Target, beta-lactamase HcpC from Moraxella ovis: MYYGGHGVRQDYAQATAWYRKAAEPGHADTQFNLGNMYNNGRGVRQDYAQAMAWYKKAYAQGHAKAAYNIGVFHYNGEGVRQNKSTAKEWFGKTCELGNQDGCDEYRKLNQQGY

Starting antibody Fv: VH: QVQLVQSGPEVKKPGASVKVSCKASGYTFTSFFLSWVRQAPGQGLEWLGWINPRSGNTNYAQKFQGRVTMTTDTSTSTASMELRSLRSDDTAVYYCARNEDNGEGGYYYRLIRAFDPWGQGTLVTVSS VL: DIQMTQSPVSLSASVGDRVTITCRASQSIFNDLNWYQQKPGRAPKLLIYYASKLHTGGPSRFSGRGSETEFSLTISSLQPEDFATYYCQQALDFPYTFGQGTKLEIK

Modelled complex:
């Protein structure tokens, strides 16, 4: 686990291992974890744009929580201009992947006219 | 123990500005949004806006847009709210309050939009 | 803005009474409704979130119900320490808005 509070060199080695693994097909969870590292700034400089990019790669492989987090980024305007219609689209994608929290947030935004 | 401790009371004249601070402890400061809410004497509660300490992004209630600025200093776990061009009807207790998790767990954002905990409040009195 | 209307504005009751406070939203807010307790001279304290979920450490005599536009807070057996003002708050959309409050006084 890259962000376990260990020394800088161990955190760097862990991040490097995840980059290599994330390049391989079928590693959606690793892509999601890289997104989380950039989102939180653990072992890398915090960067919402990089977090979004890794979440999109994970979503492309069916990762529902990654799609949910992209929706939240648009909802709050993190790394992108706030846009509730775009957030609704991503919560819809989350719902399609079977994540009920995405379904719930989609319905709320839809009812508000987004 | 999660705590929000606010700066002391302020007395200001109309037209001045006030800055209220809120120091957080007992949790990871960048993991939660922080809101400001005020309560005029004998009145209800009014939300002013939130700030994400991780990014510095803010969302202000329209009524305060242009008069309020919210900032954070993550090195001291301190949030600040500045209200400019004060009027007598800005006399109120100003609270900071922690709200929704902005992804510290890394797997899943929760859109829980409740306020917990609240700071002790800072009385700002605006009078001539 | 979503407007929240509480009733009654104030209420007197005896220890042991069952008390219900209501909150109406100007549009559907689903279950995105929170309740706060505020004692004189103190900050509000989260009591109920998501309409019906008791906040950790809250007394079990408090319960919340409702959805969409109509919500209630019930105290099943009033205790002396329940003297306070209670606020509902919608959490659906900005600006977050509160009801005007219900002051509960013990006879």
């Amino acid at each position: 686990m890259y962000y376990g509070g260990h020394g800088v060199r161990q955190d760097y080695a862990q991040a490097t291992a995840w980059y290599r693994k994330a390049a391989e097909p079928g590693h959606a969870d690793t892509q999601f974890n890289l997104g989380n590292m950039y989102n939180n700034g653990r072992g890398v400089r915090q960067d919402y744009a990089q977090a979004m990019a890794w979440y999109k790669k994970a979503y492309a492989q069916g990762h529902a929580k990654a799609a949910y987090n992209i929706g939240v980024f648009h909802y709050n305007g993190e790394g992108v201009r706030q846009n509730k219609s775009t957030a609704k689209e991503w919560f819809g994608k989350t719902c399609e992947l079977g994540n009920q929290d995405g379904c719930d947030e989609y319905r709320k935004l839809n009812q508000q006219g987004y | 123990q999660v705590q929000l401790v606010q700066s002391g009371p302020e007395v200001k004249k109309p037209g001045a500005s006030v800055k209220v601070s809120c120091k957080a402890s007992g949790y990871t400061f960048t993991s939660f949004f922080l809101s400001w809410v005020r309560q005029a004497p004998g009145q209800g509660l009014e939300w002013l806006g939130w700030i994400n300490p991780r990014s510095g992004n803010t969302n202000y209630a329209q009524k305060f847009q242009g008069r309020v600025t919210m900032t954070t200093d993550t090195s001291t776990s301190t949030a600040s709210m500045e209200l400019r061009s004060l009027r007598s009807d800005d006399t109120a207790v100003y609270y900071c309050a922690r709200n929704e998790d902005n992804g510290e767990g890394g797997y899943y954002y929760r859109l829980i939009r409740a306020f917990d905990p609240w700071g002790q409040g800072t009385l700002v009195t605006v009078s001539s | 803005d979503i407007q929240m209307t509480q009733s009654p504005v104030s209420l007197s009751a005896s220890v042991g009474d069952r008390v219900t406070i209501t909150c109406r939203a100007s549009q559907s807010i689903f279950n995105d409704l929170n309740w706060y307790q505020q004692k004189p001279g103190r900050a509000p304290k989260l009591l109920i979130y998501y309409a019906s979920k008791l906040h950790t450490g809250g007394p079990s005599r408090f319960s919340g119900r409702g959805s969409e536009t109509e919500f209630s807070l019930t105290i099943s057996s009033l205790q002396p320490e329940d003297f306070a003002t209670y606020y509902c708050q919608q959490a659906l959309d900005f600006p977050y808005t509160f009801g005007q409050g219900t002051k509960l006084e013990i006879k």

The site was largely helical. VH CDR-H2 met target N39, N40, Y48 and the loop residues Q46 and E78, while CDR-H3 lay across target F32, Y68, V72, D101 and E105. VL faced target K84, K108, Q111 and Q112. Numbering is sequential along each chain, and antibody residues are marked VH or VL. None of these antibodies was made or assayed; all structures and effects on binding are predictions. Each candidate carried one mutation relative to the current lead, initially the starting Fv.

Mutation of Y to N at VH position 107 left predicted binding about the same, and the current lead was kept. The tyrosine had rested against target F32, whereas the asparagine contacted target N36 and hydrogen-bonded through its backbone to target N69. Gains elsewhere included a backbone hydrogen bond from VH G106 to target N39. These contacts may have offset the lost aromatic packing.

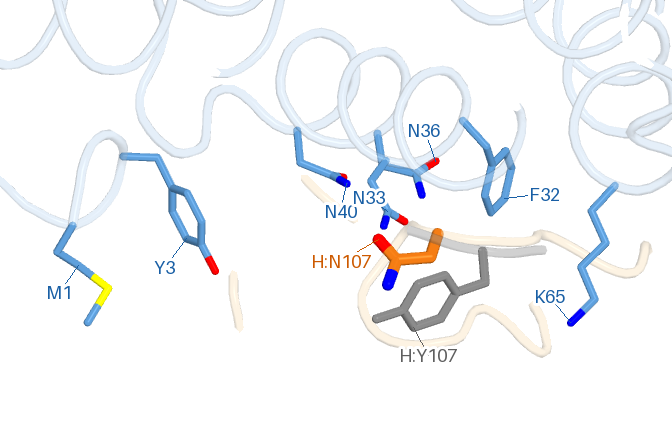
Y to N at VH position 107 near target F32 and N36, with the old side chain gray, the new one orange and target residues blue. The close-ups each come from a single predicted structure, whose polar contacts are dashed; a bond that most other predictions lack is treated as absent in the text.

Changing D to V at VL position 93 was predicted to weaken binding and was not retained. The aspartate had formed a salt bridge with target K84 and touched target Q112. Valine could not be placed reliably, but it has no charge to pair with a lysine, which probably contributed to the decline.

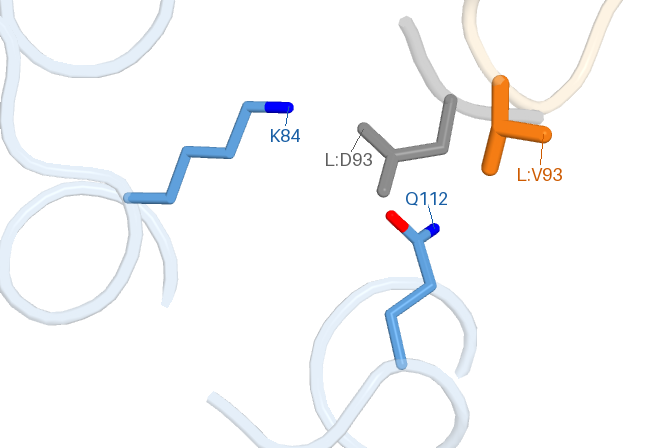
D to V at VL position 93, with target K84 and Q112.

The candidate with L to K at VL position 92 ranked far worse and was set aside. The leucine had packed against target K108 and Q112. The position of the new lysine was uncertain, although replacing a hydrophobic contact with a positive charge beside target K108 would plausibly be unfavorable.

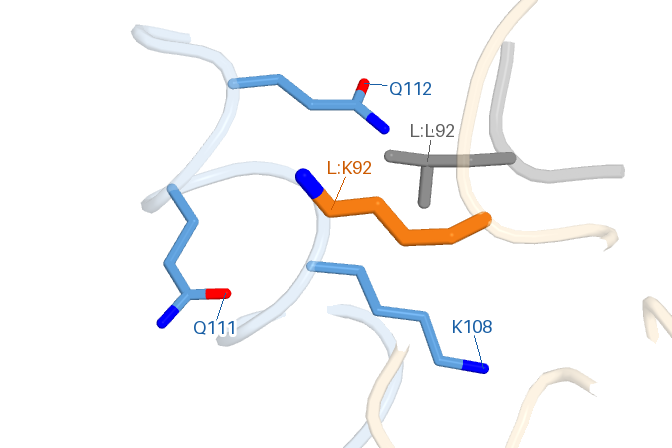
L to K at VL position 92, with target K108, Q111 and Q112.

Mutation of R to K at VH position 54 was predicted to strengthen binding, and this candidate became the current lead. Like the arginine, the lysine hydrogen-bonded to target N40 and the backbone of target N39 and lay against target Q46 and Y48. Only the packing against target N40 disappeared. The smaller charged group may have fitted this polar patch more easily, but the contacts did not clearly explain the gain.

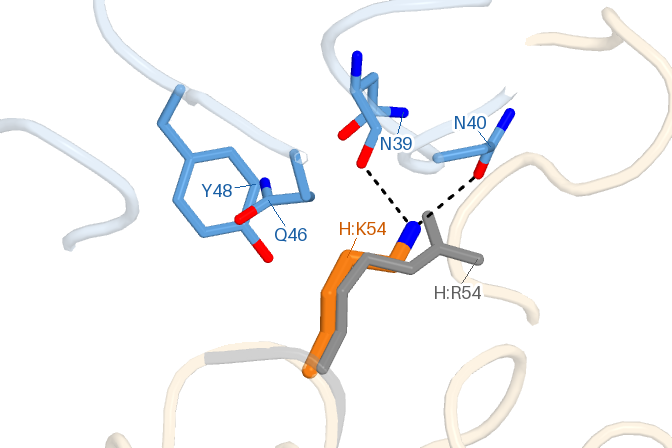
R to K at VH position 54, with target N39, N40, Q46 and Y48.

With S to D at VH position 31, the Fv was predicted to bind more tightly, and the mutation was carried forward alongside VH K54. The serine had made no consistent contact, whereas the aspartate formed a salt bridge with target R42. The backbone of VH G106 also gained a hydrogen bond to target N40, and VH N52 packed against target E78. The new charge pair was the likeliest source of the benefit.

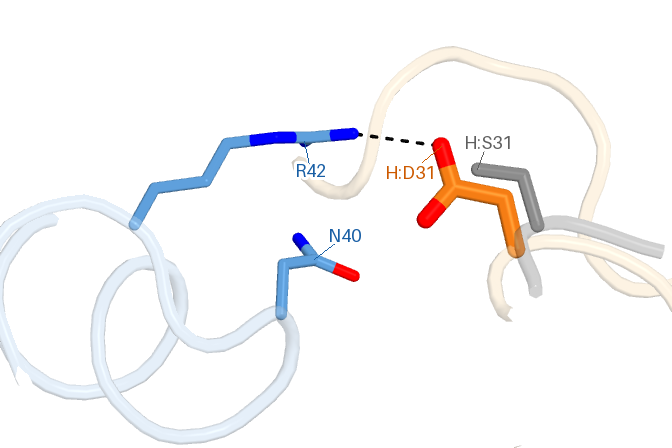
S to D at VH position 31, with target N40 and R42.

Changing N to R at VH position 52 was predicted to diminish binding sharply, so the current lead stood. The asparagine had hydrogen-bonded to both target Y48 and E78. Arginine formed a salt bridge with the glutamate but gave up the bond to the tyrosine, and VH S55 lost its own bond to target E78. The added charge apparently could not compensate for disturbing a network of short polar side chains.

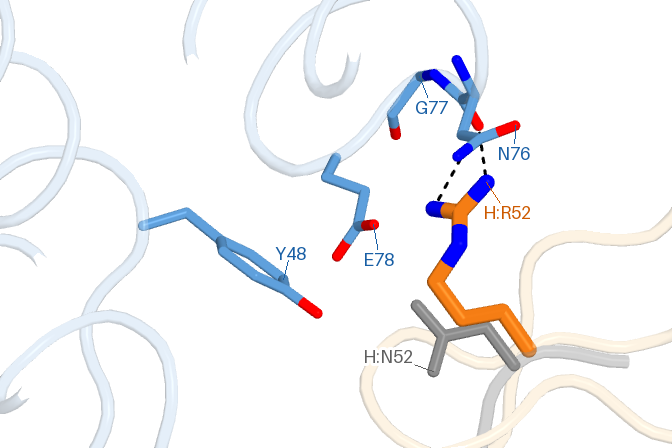
N to R at VH position 52, with target Y48, N76, G77 and E78.

The candidate carrying T to N at VH position 28 ranked level with the current lead and was not adopted. Both side chains only grazed target R42, consistent with a peripheral position. The packing of VH N52 against target E78 and the bond from VH G106 to target N40 were lost at no evident cost.

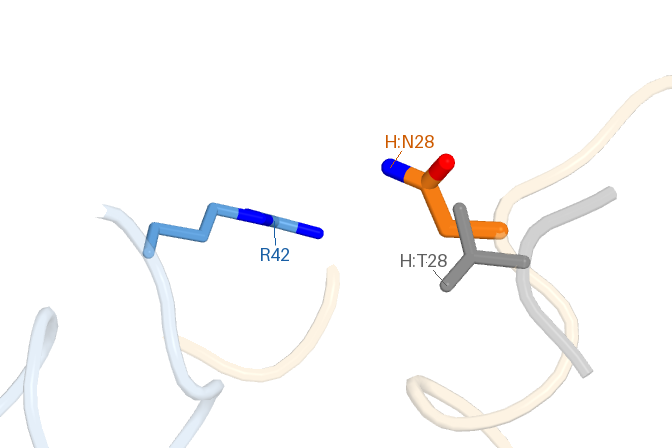
T to N at VH position 28, with target R42.

Mutation of F to S at VL position 94 was predicted to boost binding and joined the two VH mutations in the current lead. The phenylalanine had only brushed target Q82 and K84, and the serine made no persistent contact. Elsewhere, VH G106 lost its bond to target N40 and VL D32 its packing against target K108. The contacts did not account for the improvement; removal of a bulky, poorly engaged ring was one possible cause.

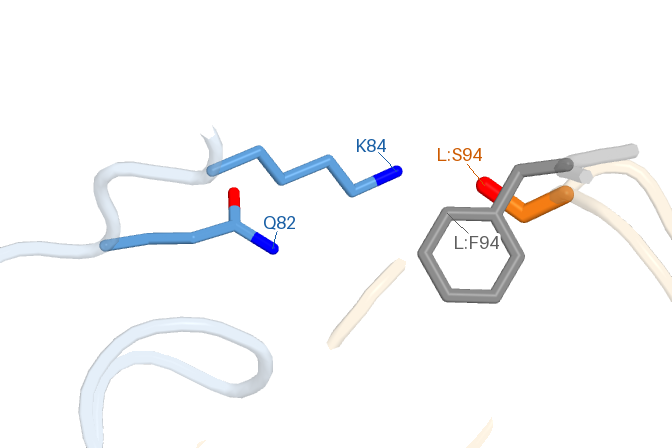
F to S at VL position 94, with target Q82 and K84.

N to R at VH position 52, introduced again with VL S94 now present, ranked far worse and was discarded. Arginine again exchanged the hydrogen bonds to target Y48 and E78 for packing and a salt bridge with the glutamate. Even an additional salt bridge between VH R110 and target D101 did not rescue it, suggesting that the asparagine's size and bonding geometry mattered more than charge.

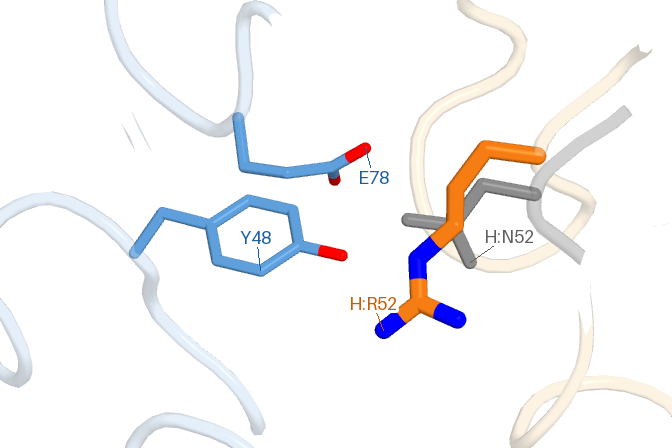
N to R at VH position 52, with target Y48 and E78.

An Fv with L to D at VH position 111 was predicted to bind more weakly and was not kept. The leucine had nestled against target V72, Y75 and E105, whereas the aspartate scarcely reached target N76. VH R110 gained a salt bridge with target E105 but also approached the like charge of target K108. Loss of nonpolar packing was the simplest explanation.

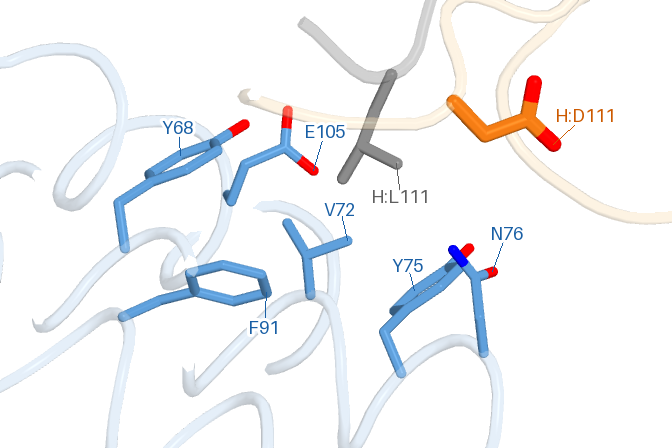
L to D at VH position 111, with target V72, Y75, N76 and E105.

Predicted binding was essentially unchanged by T to S at VH position 28, and the threonine was retained. Serine turned a marginal contact with target R42 into a hydrogen bond. Salt bridges also appeared from VH E104 to target K65 and from VH R110 to target D101, as did a backbone hydrogen bond from VH Y109 to target N69. Why these additions brought no benefit was unclear.

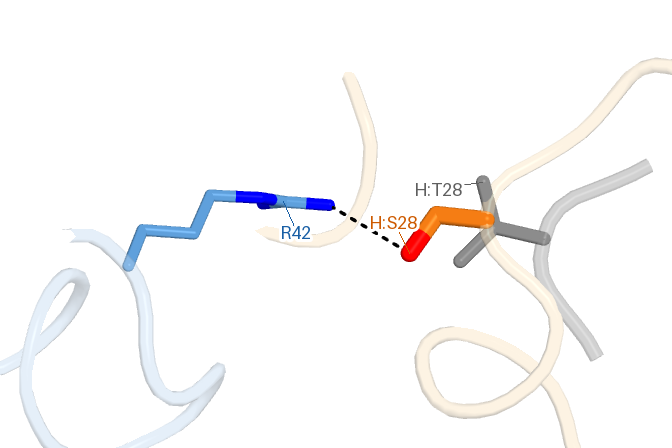
T to S at VH position 28, with target R42.

Changing K to F at VH position 54 was predicted to weaken binding greatly, and the lysine stayed. The ring lay against target N40 and Q46 but could not replace the hydrogen bonds to target N40 and the backbone of target N39. Contact with target Y48 was also lost, while VL D32 regained packing against target K108. The patch appeared to need a hydrogen-bond donor, which both lysine and arginine had supplied.

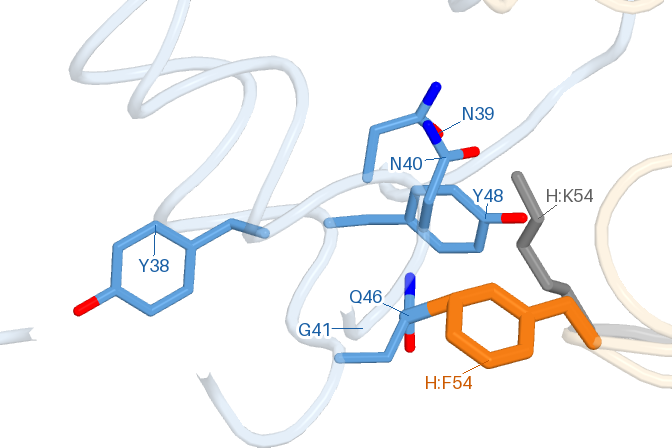
K to F at VH position 54, with target N39, N40, Q46 and Y48.

Mutation of N to H at VL position 31 had little predicted effect on binding and was not carried forward. The asparagine had made only glancing contact with target K108 and the histidine made no stable contact, so there was probably little to lose.

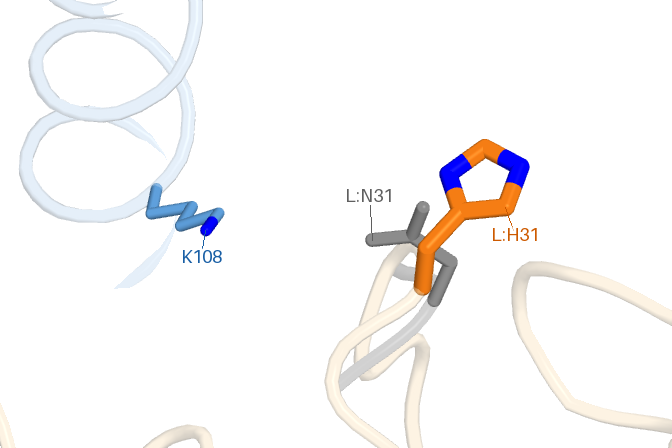
N to H at VL position 31, with target K108.

The candidate with S to W at VH position 55 ranked worse than the current lead and did not replace it. Tryptophan packed against target Y48 but gave up the serine's hydrogen bond to target E78. The bonds from VH N52 to target Y48 and from VH N57 to target E78 also disappeared, suggesting that the large ring disrupted its neighbors.

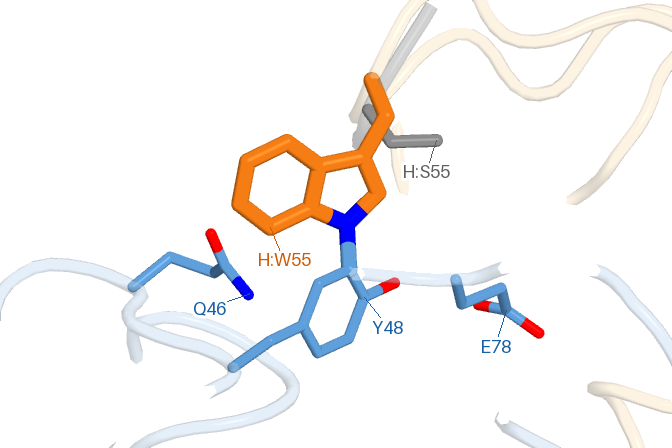
S to W at VH position 55, with target Q46, Y48 and E78.

The best design combined R to K at VH position 54, S to D at VH position 31 and F to S at VL position 94. It ranked far better than the starting Fv, and its interface was predicted with confidence.

Final Fv: VH: QVQLVQSGPEVKKPGASVKVSCKASGYTFTDFFLSWVRQAPGQGLEWLGWINPKSGNTNYAQKFQGRVTMTTDTSTSTASMELRSLRSDDTAVYYCARNEDNGEGGYYYRLIRAFDPWGQGTLVTVSS VL: DIQMTQSPVSLSASVGDRVTITCRASQSIFNDLNWYQQKPGRAPKLLIYYASKLHTGGPSRFSGRGSETEFSLTISSLQPEDFATYYCQQALDSPYTFGQGTKLEIK

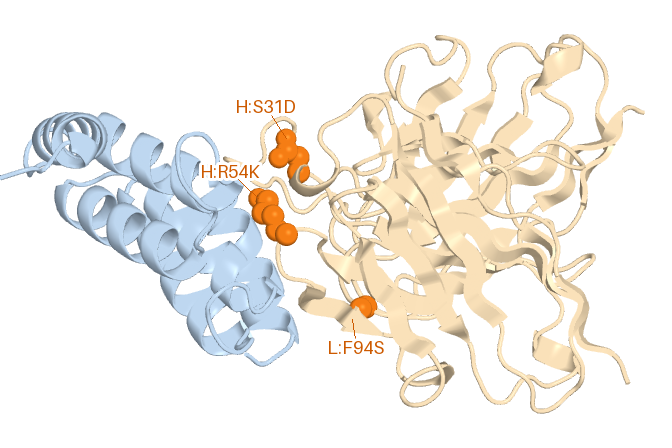
The final complex, with the target pale blue, the Fv pale orange and side chains that differ from the start as orange spheres.

Overall, the predictions favored short polar side chains at VH positions 52, 55 and 57 around target Y48 and E78, and a flexible donor at VH position 54 for target N39 and N40, with lysine the best of those tried. They favored acidic residues opposite the target's basic ones, namely VH D31 at target R42 and VL D93 at target K84. Leucine was preferred to the charged replacements at VH position 111, against target V72 and Y75, and at VL position 92, against target K108. Serine was preferred to phenylalanine at VL position 94. Aromatic contacts from VH F33, VH Y108, VH Y109 and VL F30, and the salt bridge from VL D32 to target K108, completed the interface, although these residues, like VH N57, were never varied. VH positions 28 and 107 and VL position 31 tolerated the mutations tried without benefit. The predictions argued against crowding the CDR-H2 hydrogen-bond network, placing charges at the packing leucines, and exchanging well-paired charged side chains for hydrophobic ones.